The target is a glutaredoxin from Caudoviricetes, the tailed phages. Glutaredoxins are small redox proteins that carry out thiol–disulfide exchange.

Target sequence: MDSIMSQPYKIIVYSKPACVQCNAVKKWLDERQIAYETFDVTTDDGAEGFAKITGWGYQQVPVTVVRDTESNELVEHFGGNAVTKLLGYFPKDQFPRIKK

The binder is a nanobody, numbered sequentially along its chain, as is the target.

Starting nanobody: QVQLVESGGGLVQPGGSLRLSCAASGFTFSSYVSNWYRQVPGQGLEWVTSISRKGSISYADSVKGRFTVSRDNPKSTVSLQMNSLKPEDTGVYYCMAWKPGPDLPGHWGQGTQVTVSS

Modelled complex:
């Protein structure tokens, strides 16, 4: 039944070290086994991500990006500790907390 | 003393080409990631392309295959070749240079106007 666990949305989390809200978003996703990519915007590898979120007007991380898995179209982006928005994409009955 | 100056903008017909240039001074350009943004009137700033310190390039989906970015570190310049221009490419194009690290505001140019119209 592995294929039924395909995510309807792809998640990208732009973050930096020592970022409490970044860690909170990542922990929320990890606890529900939701796959995501993450990029550290303070490094060369994250520099493209920093440029993109700057264009959207963000001045701080975390910035969470939601794309449709099938079409790869941008659905939404938002900043901060955005658990309420993530619940809208990943309902508890389909993505229950697995750890603690 | 830190300065980025864009040039090469203008009026062009749909399907035409322009080459923008961004000249940097007052800082060690080779240590910075270079970026192009555009601002369409009445809309927000849109990221167009980035070129890393090591030369890695990425483009917004809307410009892939039509735009080419390049950098010349000895001359402290970054260029944007824009081909197959469309009316929706109209806007003010800004150069931005940013060094990865804790200080997040980069250096911004003044912008150069690109108008694609018949």
């Amino acid at each position: 039944m592995d294929s039924i666990m395909s995510q309807p949305y792809k998640i990208i989390v732009y973050s930096k070290p020592a970022c409490v809200q970044c860690n909170a978003v990542k922990k929320w996703l990890d606890e529900r086994q939701i796959a995501y990519e993450t990029f550290d915007v303070t490094t060369d590898d994250g520099a493209e991500g920093f440029a993109k979120i700057t264009g959207w007007g963000y001045q701080q991380v975390p910035v969470t990006v939601v794309r449709d898995t099938e079409s790869n179209e941008l659905v939404e982006h938002f900043g901060g500790n955005a658990v309420t928005k993530l619940l809208g994409y990943f309902p508890k009955d389909q993505f229950p907390r697995i750890k603690k | 003393q830190v300065q980025l100056v864009e040039s090469g903008g203008g009026l062009v017909q749909p399907g035409g080409s322009l080459r923008l240039s961004c000249a940097a001074s007052g800082f060690t350009f080779s240590s910075y990631v270079s970026n192009w943004y555009r601002q369409v009137p009445g809309q927000g700033l849109e990221w167009v392309t980035s070129i890393s310190r090591k030369g890695s390039i990425s483009y917004a989906d809307s410009v892939k295959g039509r735009f080419t970015v390049s950098r010349d570190n000895p001359k402290s310049t970054v260029s944007l070749q824009m081909n197959s221009l469309k009316p929706e490419d109209t806007g003010v194009y800004y150069c931005m240079a940013w060094k990865p690290g804790p200080d997040l505001p980069g250096h911004w140019g003044q912008g150069t106007q690109v108008t694609v119209s018949s």

The site centres on a helical stretch of the target, from D44 to G55, and the preceding loop, V41 to T43. It offers acidic side chains (D44, E48) beside a nonpolar patch (A47, F50, A51). The nanobody meets it with all three CDRs and with framework residues Y37, W47 and W108.

Every structure here is computed, and each mutation's effect is inferred from the predicted interface rather than measured. Each mutant is made from, and compared with, the reference: the best design so far.

## Mutant 1

With K54H in CDR2 and P100T in CDR3, the modelled interface deteriorates. In the reference, K54 only grazes the target's D44, while P100 rests against its T43. The mutant has no reliable placement, so its contacts are unknown. Losing proline's ring may loosen CDR3, though the two mutations cannot be separated.

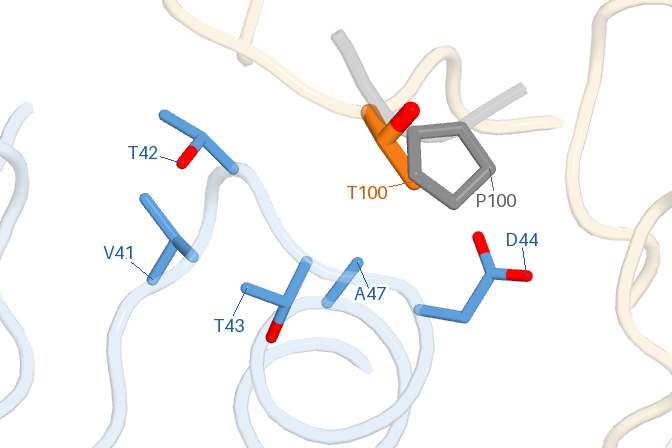
P100T near target residues T42, T43 and D44, with the old side chain gray, the new one orange and the target blue. These views use one predicted model apiece and draw its polar contacts as dashes; the text counts only contacts that most of the models share.

## Mutant 2

N35Q in CDR1 and G101Y in CDR3 have a negative predicted effect. The original residues lie at the fringe of the target's A51 and T42, respectively. Both replacements are larger, and the complex becomes uncertain. A light contact need not mean there is room to grow.

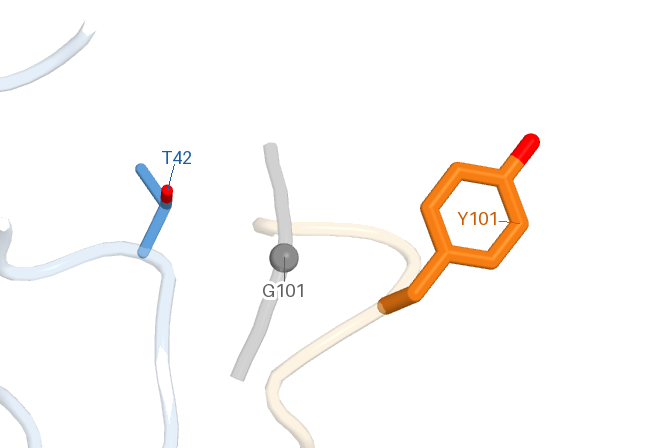
G101Y beside target T42, laid onto the reference pose.

## Mutant 3

Combining R53W and K54L in CDR2 with G101A in CDR3 decreases predicted affinity. The binder's R53 forms a salt bridge with target D44, which tryptophan cannot reproduce, and leucine removes a second positive charge nearby. Lost charge pairing may explain why no dependable binding mode emerges.

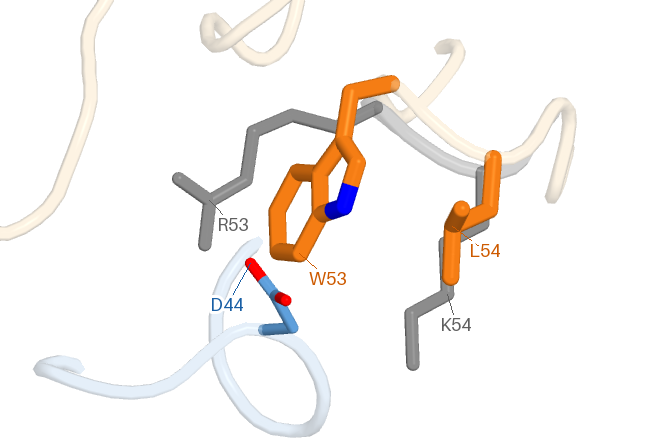
R53W and K54L near target D44, superimposed on the reference pose.

## Mutant 4

W98Y, P100L and G101Y, all in CDR3, come out behind in the prediction. W98 covers the target's V41, A47 and F50, while the other two positions face T43 and T42. This mutant reshapes much of the loop's contact surface and cannot be placed with confidence. No single mutation can be blamed.

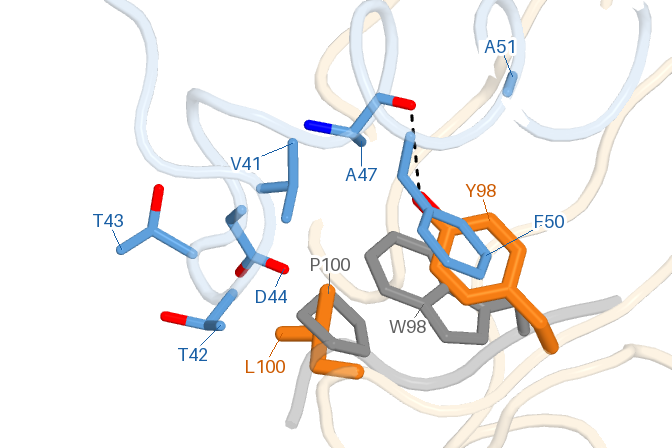
W98Y and P100L among target residues V41, T43, A47 and F50.

## Mutant 5

For P100V and G101A in CDR3, computed binding goes down. The original pair lies along the target's T43 and T42; the new pair's position is unresolved. These substitutions look mild, but proline restricts the backbone and glycine permits unusual angles, so the loop's shape may change.

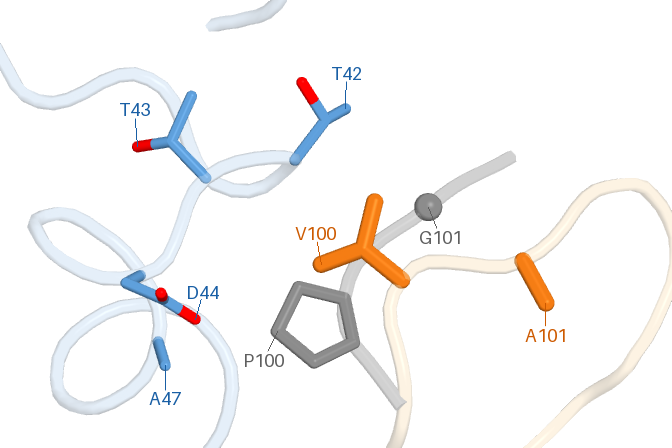
P100V and G101A by target T42 and T43, laid onto the reference pose.

## Mutant 6

R53Y and S58L, both in CDR2, make the modelled interface deteriorate, leaving no trustworthy pose. Tyrosine gives up the salt bridge to target D44, and leucine puts a nonpolar group where serine meets target E48. Both plausibly suit this acidic surface less well.

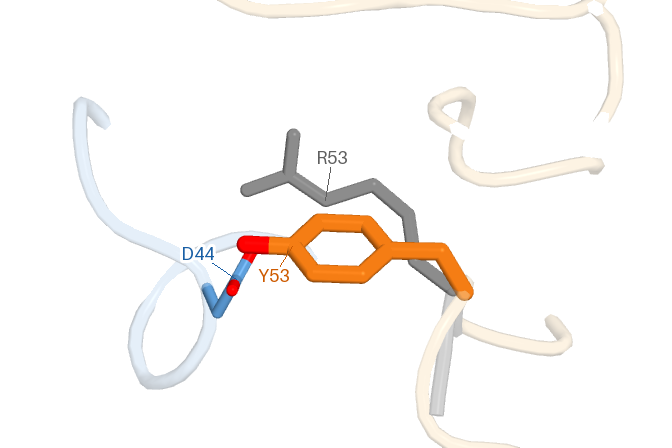
R53Y next to target D44, superimposed on the reference pose.

## Mutant 7

When V33A in CDR1 joins W98F and G101S in CDR3, predicted affinity decreases. V33 and W98 both lean on the target's A47, and G101 brushes its T42. Shrinking the first two together may leave the nonpolar patch poorly covered, but the model is too uncertain to show this.

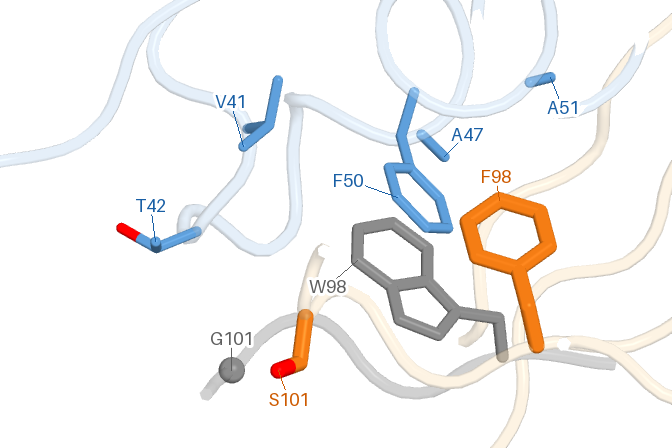
W98F and G101S near target V41, T42, A47 and F50.

## Mutant 8

The predicted effect of V33Y in CDR1, with W98L and P100N in CDR3, is negative. The larger tyrosine might crowd target A47, leucine removes the aromatic ring beside target F50, and asparagine replaces the proline at target T43. With no convincing pose, these explanations remain guesses.

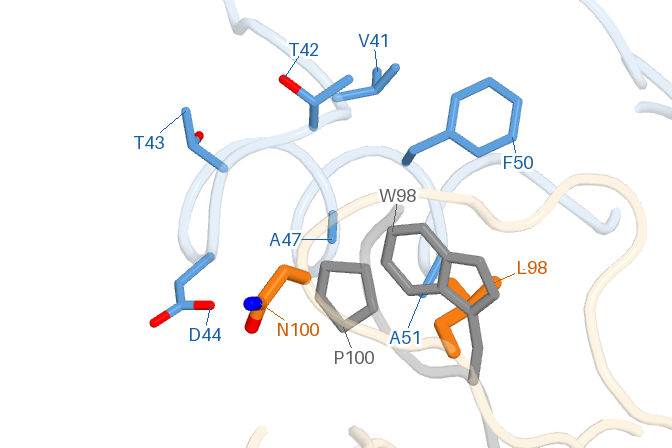
P100N and W98L facing target T43, A47 and F50.

## Mutant 9

Under P100S and L104S in CDR3, computed binding goes down. The original side chains sit against the target's T43 and F50, respectively. Small, polar serines offer much less surface to bury, which may be why the nanobody finds no settled position.

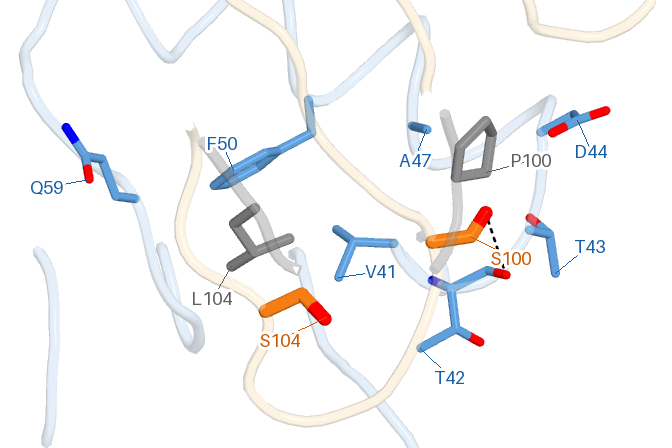
P100S and L104S near target T43 and F50.

## Mutant 10

With W98Y, G101S and G106S in CDR3, the modelled interface improves greatly. Y98 keeps tryptophan's packing on target A47 and F50, gives up that on V41, and adds a hydrogen bond to the A47 backbone. S101 forms a backbone-to-backbone hydrogen bond with target T42, while position 106 still makes no lasting contact. The binder's L104 now also reaches target V41 and T42, although V33 leaves A47.

Tyrosine probably suits a nonpolar patch bordered by accessible backbone. Yet W98Y and G101S appear separately in mutants 4 and 7, so their context matters. All three mutations enter the new reference.

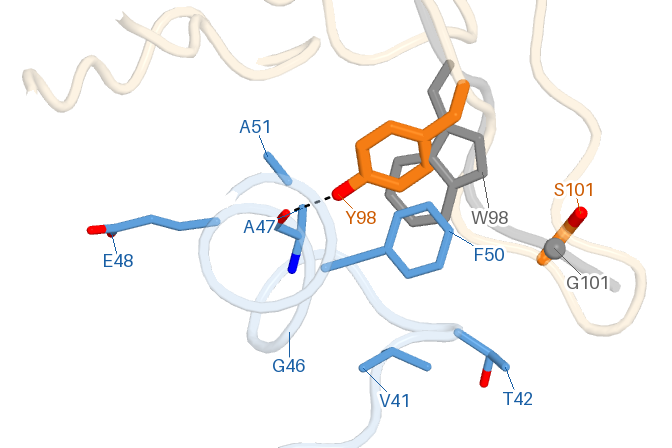
W98Y and G101S with target V41, T42, A47 and F50.

## Mutant 11

With S58V in CDR2 and L104I in CDR3, predicted affinity decreases. Valine still touches target E48 but lacks serine's hydroxyl. Isoleucine keeps the target's T42 and F50 but loses V41, and Y98's hydrogen bond to target A47 disappears. Branching closer to the backbone may subtly disturb CDR3's fit.

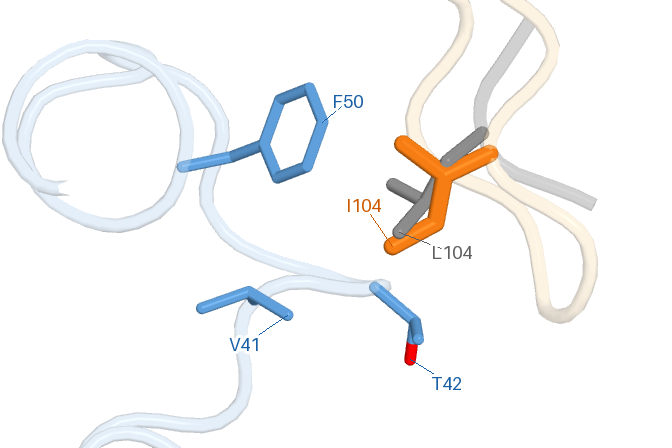
L104I beside target V41, T42 and F50.

## Mutant 12

P100S and P102S in CDR3 send computed binding sharply down. P100 rests on target T43, and P102 skims target T42. Without them, the complex is no longer reliably modelled. The prolines may matter as much for holding the loop's shape as for their contacts.

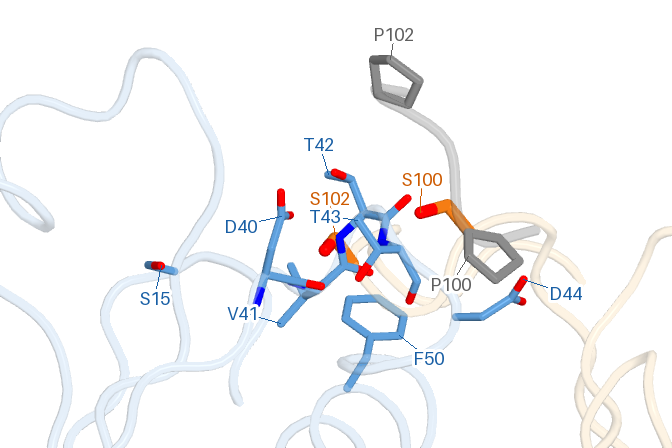
P100S and P102S near target T42 and T43, laid onto the reference pose.

## Mutant 13

S58R in CDR2 and L104F in CDR3 come out far behind in the prediction. Arginine could in principle pair with target E48, and phenylalanine could stack on target F50, but no credible pose results. One or both may be too bulky for the spaces that serine and leucine fill.

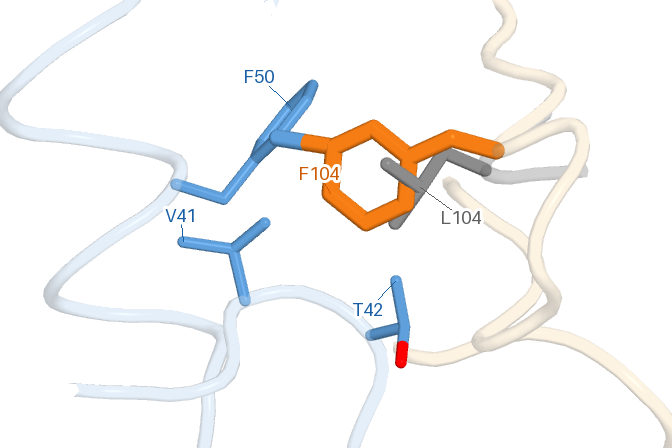
L104F near target V41, T42 and F50.

## Mutant 14

For N35T in CDR1 and P105I in CDR3, the predicted effect is positive. Threonine packs against target A51, which asparagine only grazes. Position 105 has no stable contact before or after, so any influence is probably indirect.

Elsewhere, the binder's V33 regains target A47, M96 meets target F50, and S58 trades packing for a hydrogen bond with target E48. Y98 loses its hydrogen bond to target A47, and L104 leaves target V41. Both mutations are carried forward.

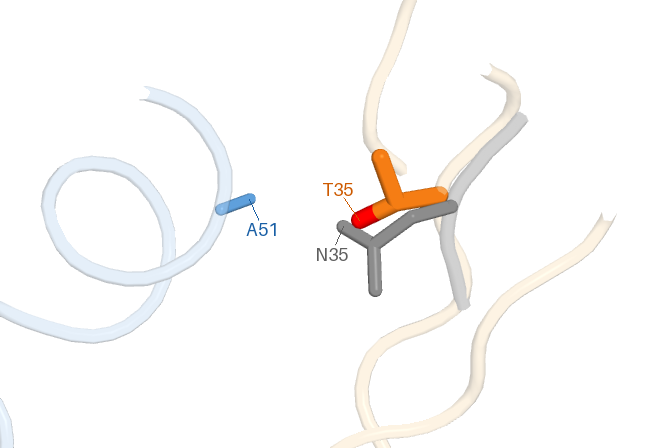
N35T beside target A51.

## Mutant 15

S58K in CDR2 and P100L in CDR3 make the modelled interface deteriorate severely. Lysine touches target E48 but loses serine's hydrogen bond. Leucine spreads beyond target T43 to T42, D44 and A47, and the binder's K54 gains a salt bridge to D44. Meanwhile, T35 and M96 lose their packing on target A51 and F50. Extra contacts in one place may come at the cost of fit in another.

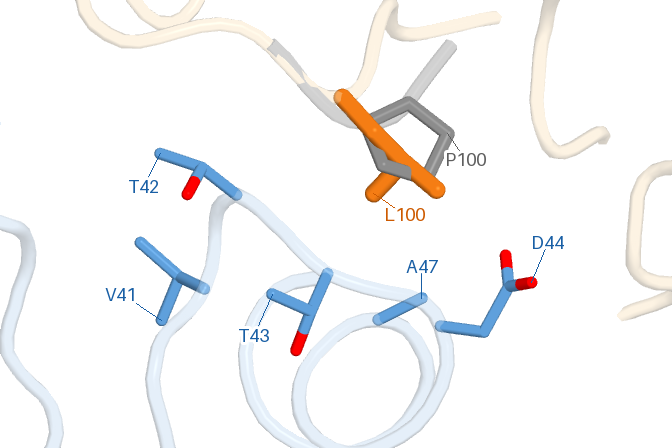
P100L among target T42, T43, D44 and A47.

## Mutant 16

With V33M and T35N in CDR1, predicted affinity increases. Methionine keeps valine's contact with target A47, while the restored asparagine again only grazes target A51. The binder's P100 gains target A47, and M96 shifts from target F50 to T54.

Flexible methionine may settle better against the helix. The result also suggests that close packing from position 35 is dispensable. This mutant becomes the reference.

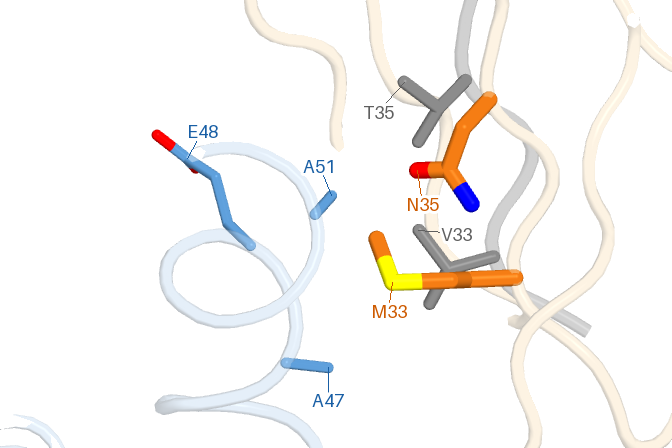
V33M and T35N facing target A47, E48 and A51.

## Mutant 17

S30I and S34M in CDR1, with I57P in CDR2, leave computed binding essentially unchanged. None of these positions holds a steady contact with the target in either form, which probably explains the tolerance. The reference stays.

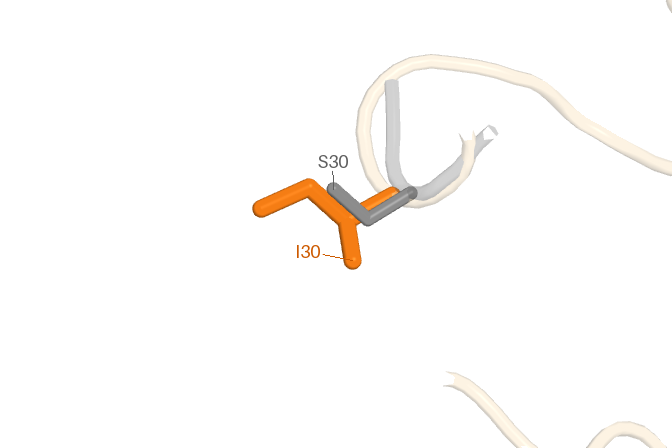
S30I, with no target residue close enough to be drawn.

## Mutant 18

S31D and S34M in CDR1, with S56R in CDR2, come out about level in the prediction. Positions 31 and 34 still form no lasting contacts. Arginine newly approaches the target's acidic D45 and E48, but only glancingly, perhaps too loosely to help. These mutations are not kept.

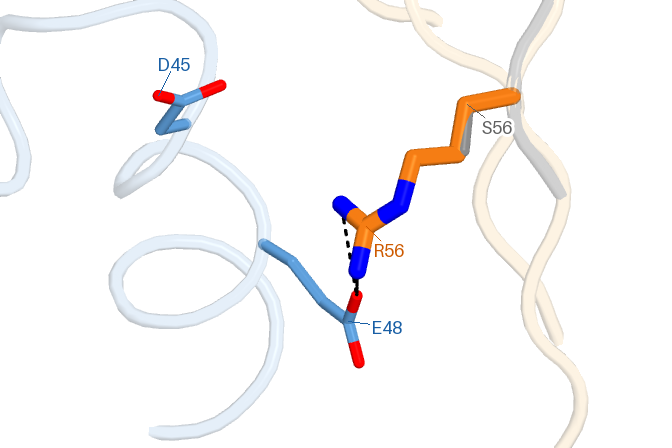
S56R near target D45 and E48.

## What the target favors

The best design is mutant 16, carrying V33M, W98Y, G101S, P105I and G106S. Its interface is confidently modelled, and its predicted binding is far better than the starting nanobody's.

Final nanobody: QVQLVESGGGLVQPGGSLRLSCAASGFTFSSYMSNWYRQVPGQGLEWVTSISRKGSISYADSVKGRFTVSRDNPKSTVSLQMNSLKPEDTGVYYCMAYKPSPDLISHWGQGTQVTVSS

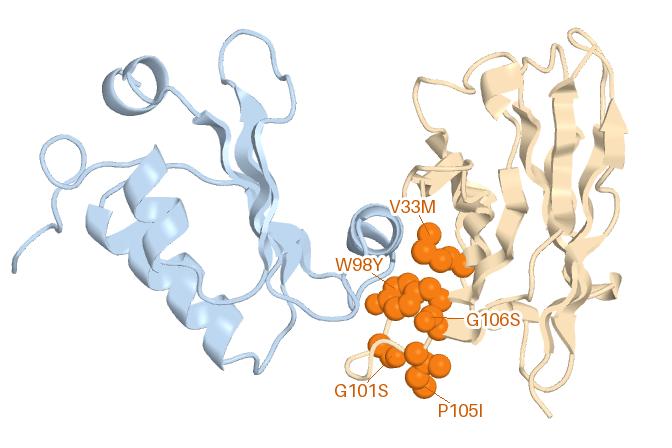
The final complex, with the target pale blue, the binder pale orange and the side chains that differ from the start as orange spheres.

The predictions favor nonpolar cover along the target's helix. The binder's M33 lies on A47, Y98 on A47 and F50, L104 on F50, and M96 on T54. In the framework, W47 covers the target's A51 and K52, and W108 its T54. Y37 packs on the target's A51, T54 and G55 and hydrogen-bonds to the A51 backbone. These framework residues are never varied.

Around that core, the predictions favor well-placed polar groups: a positive R53 paired with target D44, a small hydroxyl at S58 for target E48, and an aromatic Y98 that, in the final model, hydrogen-bonds to the backbone of target V41. In CDR3, P100 fits against the target's T42, T43 and A47, and the backbone of P102 hydrogen-bonds to target K16.

The changes to avoid are replacing these prolines, removing the charge at binder position 53, enlarging S58 and exchanging L104, even for isoleucine. Every mutant with such a change falls behind in the prediction, though each carries other mutations too, so these lessons rest on recurring patterns rather than isolated tests.